The target was a histidine kinase from Deinococcus, or possibly a single domain of it, and the design was an 86-residue helical minibinder.

Target sequence: MSAPSGEALHLLVVDDEQQILELLTLTLELQGFTVTPARSGPAALAALEQMEQSARLPDVIVMDVLMAPWDGFETVRRLHAQLGERLPPVVFLSGLNRPPALPAELTCEYLVKPFRPSELLACLHRLTCSHS

Starting binder sequence: QRYKGLSGKEVAEKLKSLFLQPLRVIGVPEPEIKKIEAELDKVIAAKVEKGEFDENPENFAKYLPEKLKEKFIAITDEYFEAYLAQ

Modelled complex:
Amino acid sequence: MSAPSGEALHLLVVDDEQQILELLTLTLELQGFTVTPARSGPAALAALEQMEQSARLPDVIVMDVLMAPWDGFETVRRLHAQLGERLPPVVFLSGLNRPPALPAELTCEYLVKPFRPSELLACLHRLTCSHS
Amino acid sequence: QRYKGLSGKEVAEKLKSLFLQPLRVIGVPEPEIKKIEAELDKVIAAKVEKGEFDENPENFAKYLPEKLKEKFIAITDEYFEAYLAQ
Repeated sequence: MSAPSGEALHLLVVDDEQQILELLTLTLELQGFTVTPARSGPAALAALEQMEQSARLPDVIVMDVLMAPWDGFETVRRLHAQLGERLPPVVFLSGLNRPPALPAELTCEYLVKPFRPSELLACLHRLTCSHS
Repeated sequence: QRYKGLSGKEVAEKLKSLFLQPLRVIGVPEPEIKKIEAELDKVIAAKVEKGEFDENPENFAKYLPEKLKEKFIAITDEYFEAYLAQ
């Protein structure tokens, strides 16, 4: 679902390193996004359940891969189990170049670490652009 | 006046810290931090003078001048990648 006219796009940003999460949150907010941060897969799932109750699912999920207890791929599989086709597009922040097999309906992009914040912004613009 | 717990200057300093401390964490040198702080001071002063200063960090971030937002991105691009590589 695209955001209604006049509303900021909403991101769920998941990363277990607080300093990285804080900088990404600031950077994305400066670019006009509304950000919900989460520091783990379980925290991301809890946040998504809360957003679903308030009818404010995110427009994109930014997902760090190297995390515990669930890595980013496992986290997304669990989120997909909850939401199915409603799961928003995902940008993975990965130290690996090889994406795993994921559901065919999932739209995703991969950023290989180390990356620049402007590269993340470019991914988000591609994923939220609806023009043909 | 009614908002007596903190002065406008104290609120401004807290907002600036929220924006500047992440830059310090990723290793931006203090001279570059001070340049950004000076630009933030100008934005805050203009907003306060017009009675339009919004103490909410999310709104403050959203309405910064585009040139300042571009400067934040440029400086994070310069330092964040190296921080991640450590």

The site on the target comprised a leucine-rich helical face from Gln19 to Gln31, a loop from Lys113 to Arg116, and the following helix, bearing Pro117, Ser118 and Leu121. All structures and outcomes were computed, not measured in experiments. Each variant was compared with the parent sequence, the best design up to that point.

## Variant 1: V25I/T76M

Binder Val25, in helix 1, contacted target Gln19, while Thr76, in helix 4, grazed target Leu23, Thr27 and Pro117. The pair was predicted to destabilize binding and was dropped. Ile25 kept its contact, and Met76 settled against Leu23 and Pro117. These contacts did not explain the loss.

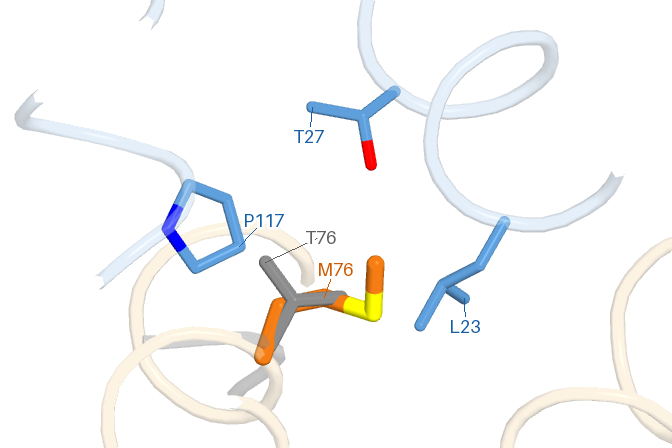
T76M near target Leu23, Thr27 and Pro117, with the old side chain gray, the new one orange and target residues blue. Only one of the repeated predictions is pictured each time, with dashes for its possible hydrogen bonds; the text follows the consensus of the predictions, so the two can differ.

## Variant 2: F72H/E81A

In binder helix 4, Phe72 rested on target Leu30, and Glu81 on Pro114, Phe115 and Arg116. F72H/E81A was expected to improve binding and became the parent sequence. His72 reached Leu26 and Thr27 as well as Leu30, whereas Ala81 only brushed the loop. Binder Ile73 exchanged Gln31 for Pro117. A polar ring may have suited the mixed leucine and threonine surface, although neither substitution was tested alone.

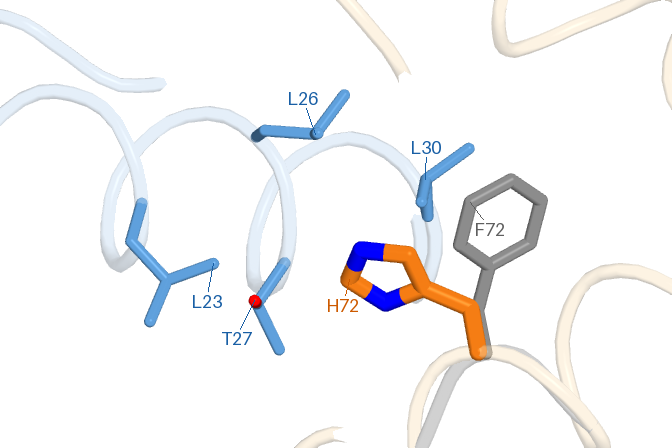
F72H beside target Leu23, Leu26, Thr27 and Leu30.

## Variant 3: A61N/T76V

Binder Ala61, in helix 3, touched target Leu30, and Thr76 lightly met Leu23, Thr27 and Pro117. Predicted affinity came out about even, so the parent sequence stayed. Asn61 added a hydrogen bond to Glu29, and Val76 packed against Leu23 and Pro117. The new bond may only have repaid the cost of displacing water.

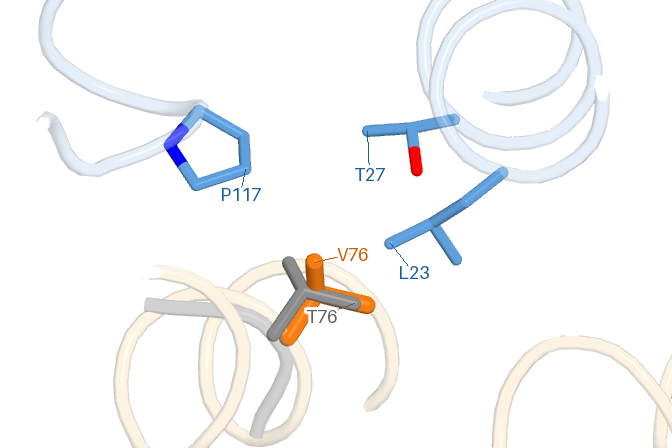
T76V with target Leu23, Thr27 and Pro117.

## Variant 4: T76V/Y83F

The same substitution of binder Thr76 was paired with one at Tyr83, which hydrogen-bonded to target Gln19 and lay against Ile20. The combination was roughly binding-neutral in the model and was not kept. Val76 again met Leu23 and Pro117, while Phe83, lacking the hydroxyl, only skimmed Gln19 and Ile20. The lost bond was perhaps dispensable, or offset by valine's packing.

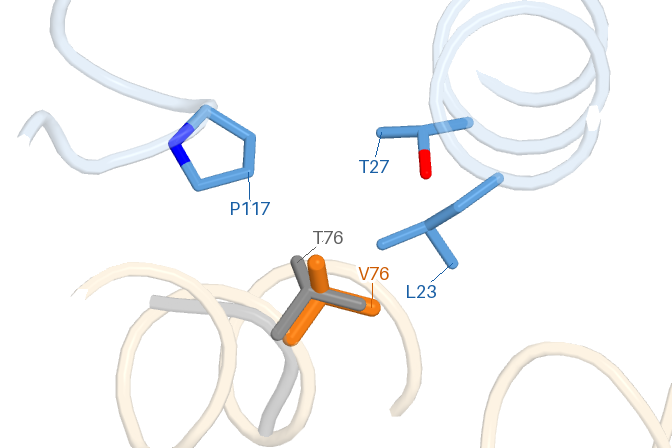
T76V among target Leu23, Thr27 and Pro117.

## Variant 5: F19I/K69Y/F80Q

Binder Phe19 (helix 1) and Lys69 (helix 4) both contacted target Leu30. Phe80, in helix 4, nestled among Ile20, Leu23, Leu24, Phe115 and Pro117. The substitutions greatly hurt predicted binding and were discarded. The binder could not be placed reliably. Polar glutamine in that hydrophobic pocket was a plausible cause, though not an isolated one.

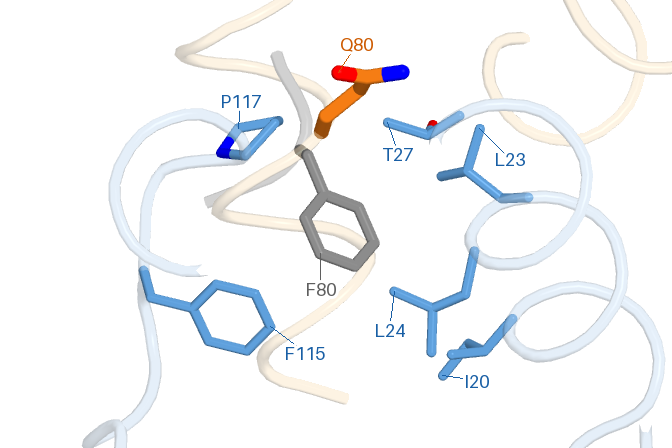
F80Q with target Ile20, Leu23, Leu24, Thr27, Phe115 and Pro117.

## Variant 6: F19V/A61K/H72N

Binder Phe19, Ala61 and His72 converged on target Leu30, with His72 also touching Leu26 and Thr27. The modelled complex appeared far less stable than that of the parent sequence, which was retained. The binder shifted, none of the new residues held a lasting contact, and Val25 left Gln19. Removing both rings while introducing a charge probably dismantled the cover over Leu30.

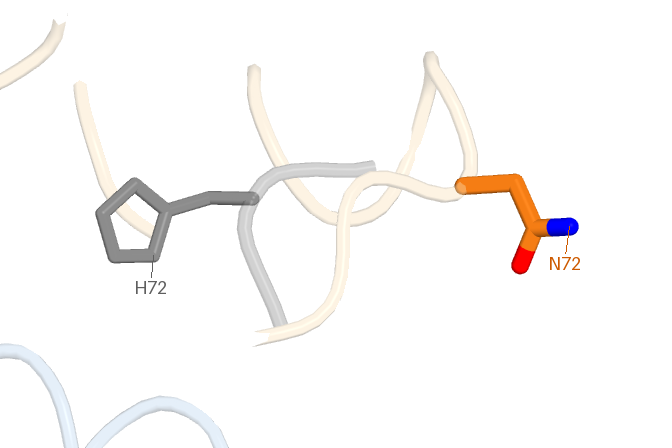
H72N, with the old binder laid onto the new pose and no target residue close enough to draw.

## Variant 7: F19W/L23F

In binder helix 1, Phe19 contacted target Leu30, and the binder's Leu23 grazed the target's Leu23. The pair was computed to be strongly destabilizing for binding and was set aside. Trp19 touched Leu26 and Leu30, but Phe23 found no consistent partner. The larger rings may have disturbed the seating of helix 1, although the contacts gave little explanation.

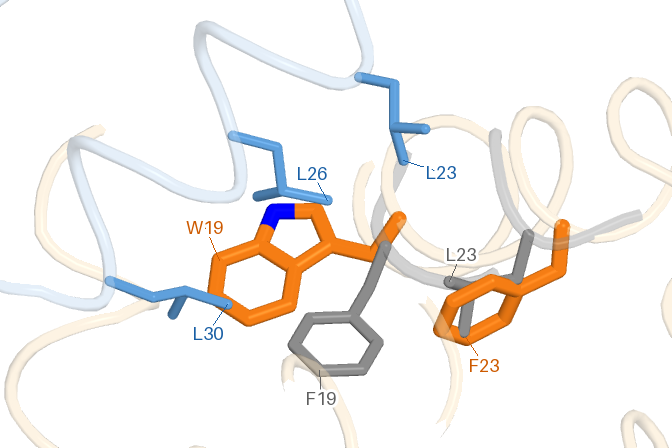
F19W/L23F near target Leu23, Leu26 and Leu30.

## Variant 8: A61L/K69V/F80L

Binder Ala61 and Lys69 flanked target Leu30, and Phe80 filled the hydrophobic pocket. The variant was expected to weaken binding and was not adopted. Leu61 reached Leu26 and Leu30, and Val69 stayed on Leu30. Leu80 kept Leu23 and Pro117 but lost Ile20, Leu24 and Phe115, suggesting that leucine was too small for the pocket.

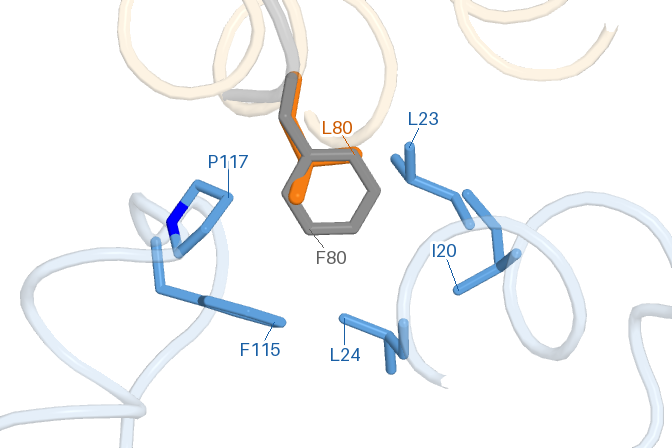
F80L with target Ile20, Leu23, Leu24, Phe115 and Pro117.

## Variant 9: K69E/F80L

Binder Lys69, on target Leu30, was reversed in charge, and the pocket residue Phe80 again became leucine. Predicted affinity came out far behind, and the parent sequence stood. No dependable binding mode emerged. Since Leu80 had allowed one in variant 8, Glu69 may have added to the damage, perhaps by repelling target Glu29, or Leu61 may previously have compensated.

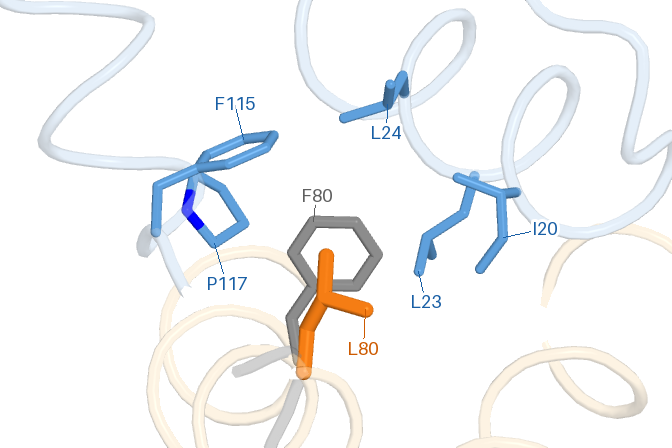
F80L amid target Ile20, Leu23, Leu24, Phe115 and Pro117.

## Variant 10: K69G/D77L/A81I

In binder helix 4, Lys69 touched target Leu30 and Ala81 brushed Pro114 and Phe115. Asp77 lay against Arg116 and Ser118, hydrogen-bonding to the serine's side chain and backbone. The variant was a large predicted loss for binding and was dropped. Its placement was uncertain. Leucine could not make those hydrogen bonds, and glycine may also have loosened the helix.

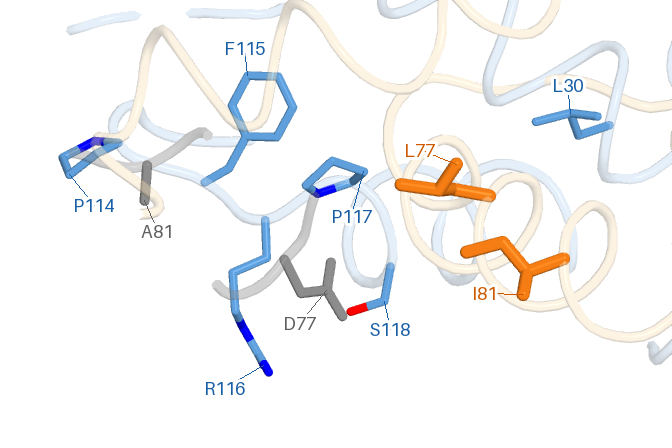
D77L/A81I laid onto the earlier design's pose, with target Leu30, Pro114, Phe115, Arg116, Pro117 and Ser118.

## Variant 11: T76V/F80K/L84Y

Binder Thr76 bordered the pocket occupied by Phe80, and Leu84 contacted target Ile20, Pro114 and Phe115. The substitutions severely hurt computed binding and were discarded. No convincing arrangement of the complex was found. Val76 had been tolerated earlier, so the likelier causes were burial of the charged Lys80 or crowding by Tyr84.

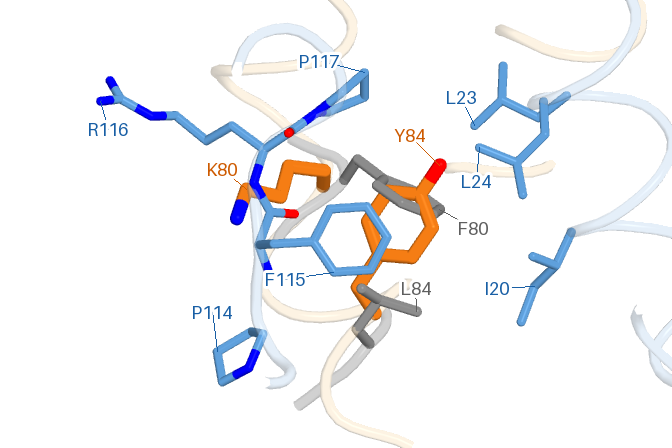
F80K/L84Y with target Ile20, Leu23, Leu24, Pro114, Phe115, Arg116 and Pro117.

## Variant 12: G8A/L18E/I73L

In binder helix 1, Gly8 had no regular target contact and Leu18 grazed target Leu26. Ile73, in helix 4, touched Pro117, Ser118 and Leu121. The modelled complex appeared more stable, and this variant became the parent sequence. Leu73 kept Pro117 and Leu121, Glu18 still grazed Leu26, Ala8 stayed clear of the target, and binder Ala61 gained Glu29. Such modest contact changes did not explain the gain. Alanine and leucine favor helices more than glycine and isoleucine do, which may have contributed.

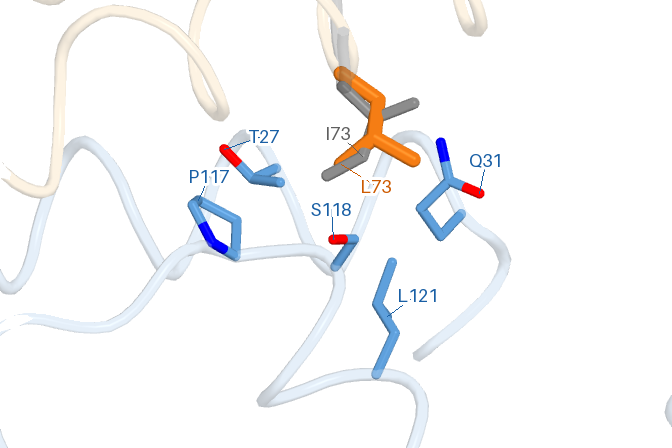
I73L beside target Thr27, Gln31, Pro117, Ser118 and Leu121.

## Variant 13: F19W/A85I

Binder Phe19 now lay on target Leu26 and Leu30, and Ala85 just reached Pro114. The pair was predicted to destabilize binding and was not kept. Trp19 held both leucines, Ile85 pressed on Pro114, and binder Thr76 gained Leu23 and Pro117. However, Ala61 lost Glu29 and Leu30, and Lys69 lost Leu30. Tryptophan's bulk may have displaced these neighbors, consistent with variant 7, although it was never tested alone.

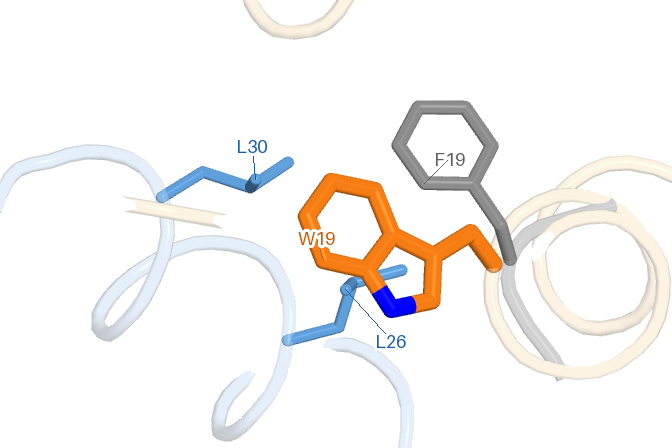
F19W against target Leu26 and Leu30.

## Variant 14: Q21L/V25I

Binder Gln21, in helix 1, made no persistent target contact, and Val25 touched target Gln19. Q21L/V25I was expected to leave binding about as it was, so the parent sequence remained. Ile25 kept Gln19; binder Leu21, Glu18 and Pro22 packed against Leu26; and binder Arg2 formed a salt bridge with Glu29. Meanwhile Pro22 lost Leu23, Ala61 lost Glu29 and Lys69 lost Leu30. Gains and losses apparently cancelled.

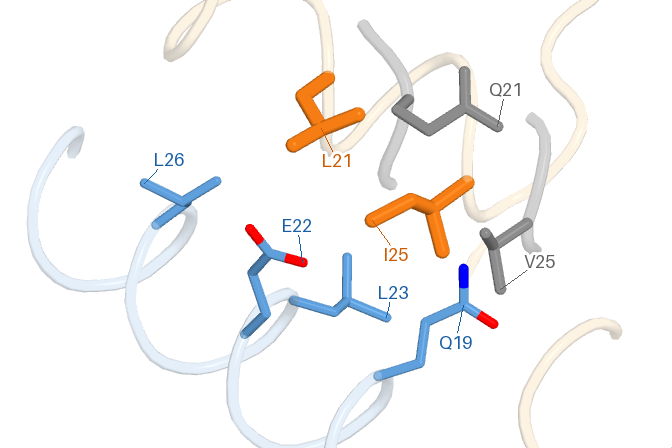
Q21L/V25I with target Gln19, Glu22, Leu23 and Leu26.

## Variant 15: L15F/V25I

Binder Leu15, in helix 1, had no stable target partner, while Val25 met target Gln19. Predicted affinity came out roughly level, and the variant was not adopted. Phe15 reached Leu26 as binder His72 lost it, apparently a simple trade, and Arg2 again paired with Glu29. Ile25 stayed on Gln19. Its presence in two neutral variants suggested that Met76 had caused the loss in variant 1, albeit in a different parent sequence.

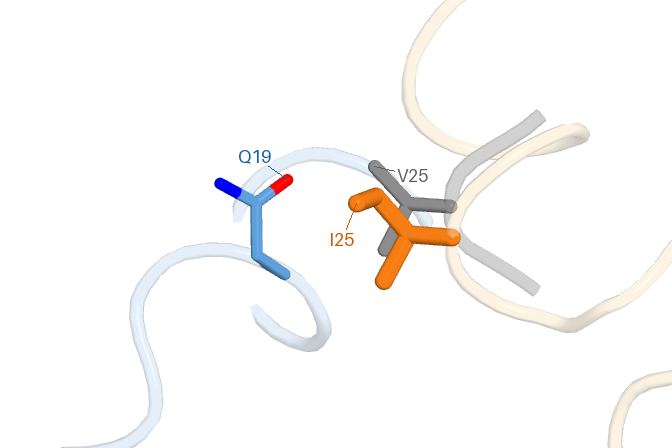
V25I beside target Gln19.

## Variant 16: D77Y/A85L

Binder Asp77 hydrogen-bonded to target Ser118 beside Arg116, and Ala85 grazed Pro114. The pair was a large loss for predicted binding and was dropped. The model gave no trustworthy docking. Tyrosine was probably too bulky, and lacked the carboxylate that suited the serine's hydroxyl and backbone.

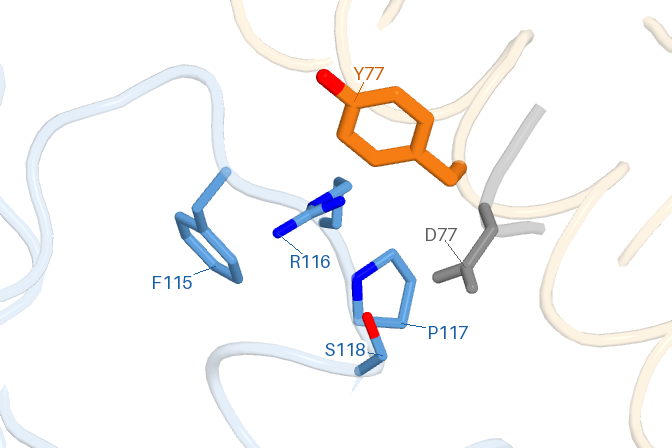
D77Y with target Phe115, Arg116, Pro117 and Ser118.

## Variant 17: L73V/D77Y

Binder Leu73 rested on target Pro117 and Leu121, a helical turn from Asp77 and its bonds to Ser118. The substitutions greatly hurt computed binding, and the parent sequence stood. The binder's position was again unresolved. Every variant lacking Asp77 had behaved this way, whatever its other substitutions, which implicated the aspartate as an anchor.

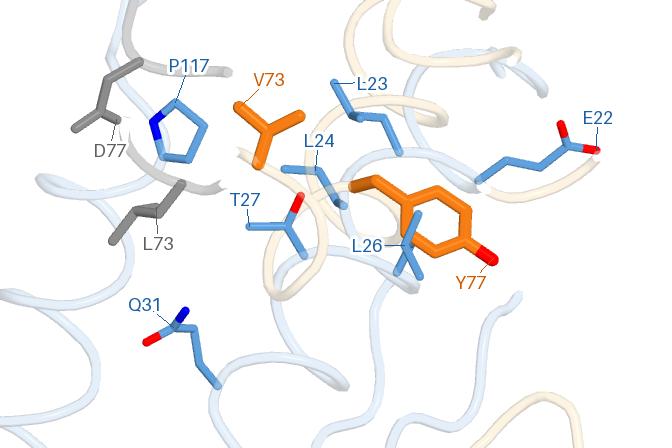
L73V/D77Y laid onto the earlier design's pose, with target Glu22, Leu23, Leu24, Leu26, Thr27, Gln31 and Pro117.

## The resulting design

The best design was variant 12, carrying G8A/L18E/F72H/I73L/E81A. It was predicted to bind better than the starting binder, with a confidently modelled interface.

Final binder sequence: QRYKGLSAKEVAEKLKSEFLQPLRVIGVPEPEIKKIEAELDKVIAAKVEKGEFDENPENFAKYLPEKLKEKHLAITDEYFAAYLAQ

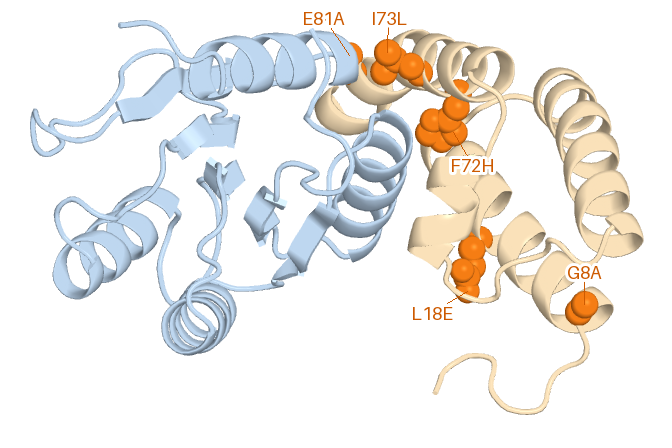
The final complex, with the target pale blue, the binder pale orange and side chains differing from the start as orange spheres.

The predictions favored an interface built on binder helix 4. Phe80 supplied a large hydrophobic ring for the pocket formed by target Ile20, Leu23, Leu24, Phe115 and Pro117, and Asp77 a short, acidic hydrogen-bond acceptor for Ser118. Nonpolar Leu73 and Leu84 packed on either side. Around target Leu26 and Leu30, the preferred combination was the rings of binder Phe19 and His72, with small Ala61 and long Lys69. Binder positions 25, 76 and 83 tolerated conservative substitutions, while added contacts with target Leu26 or Glu29 did not by themselves promise a gain.

Because substitutions always came in groups, these preferences remained inferences. The predictions argued against smaller, polar or charged residues at binder position 80, loss of Asp77, tryptophan at 19, and stripping away the side chains that covered target Leu30.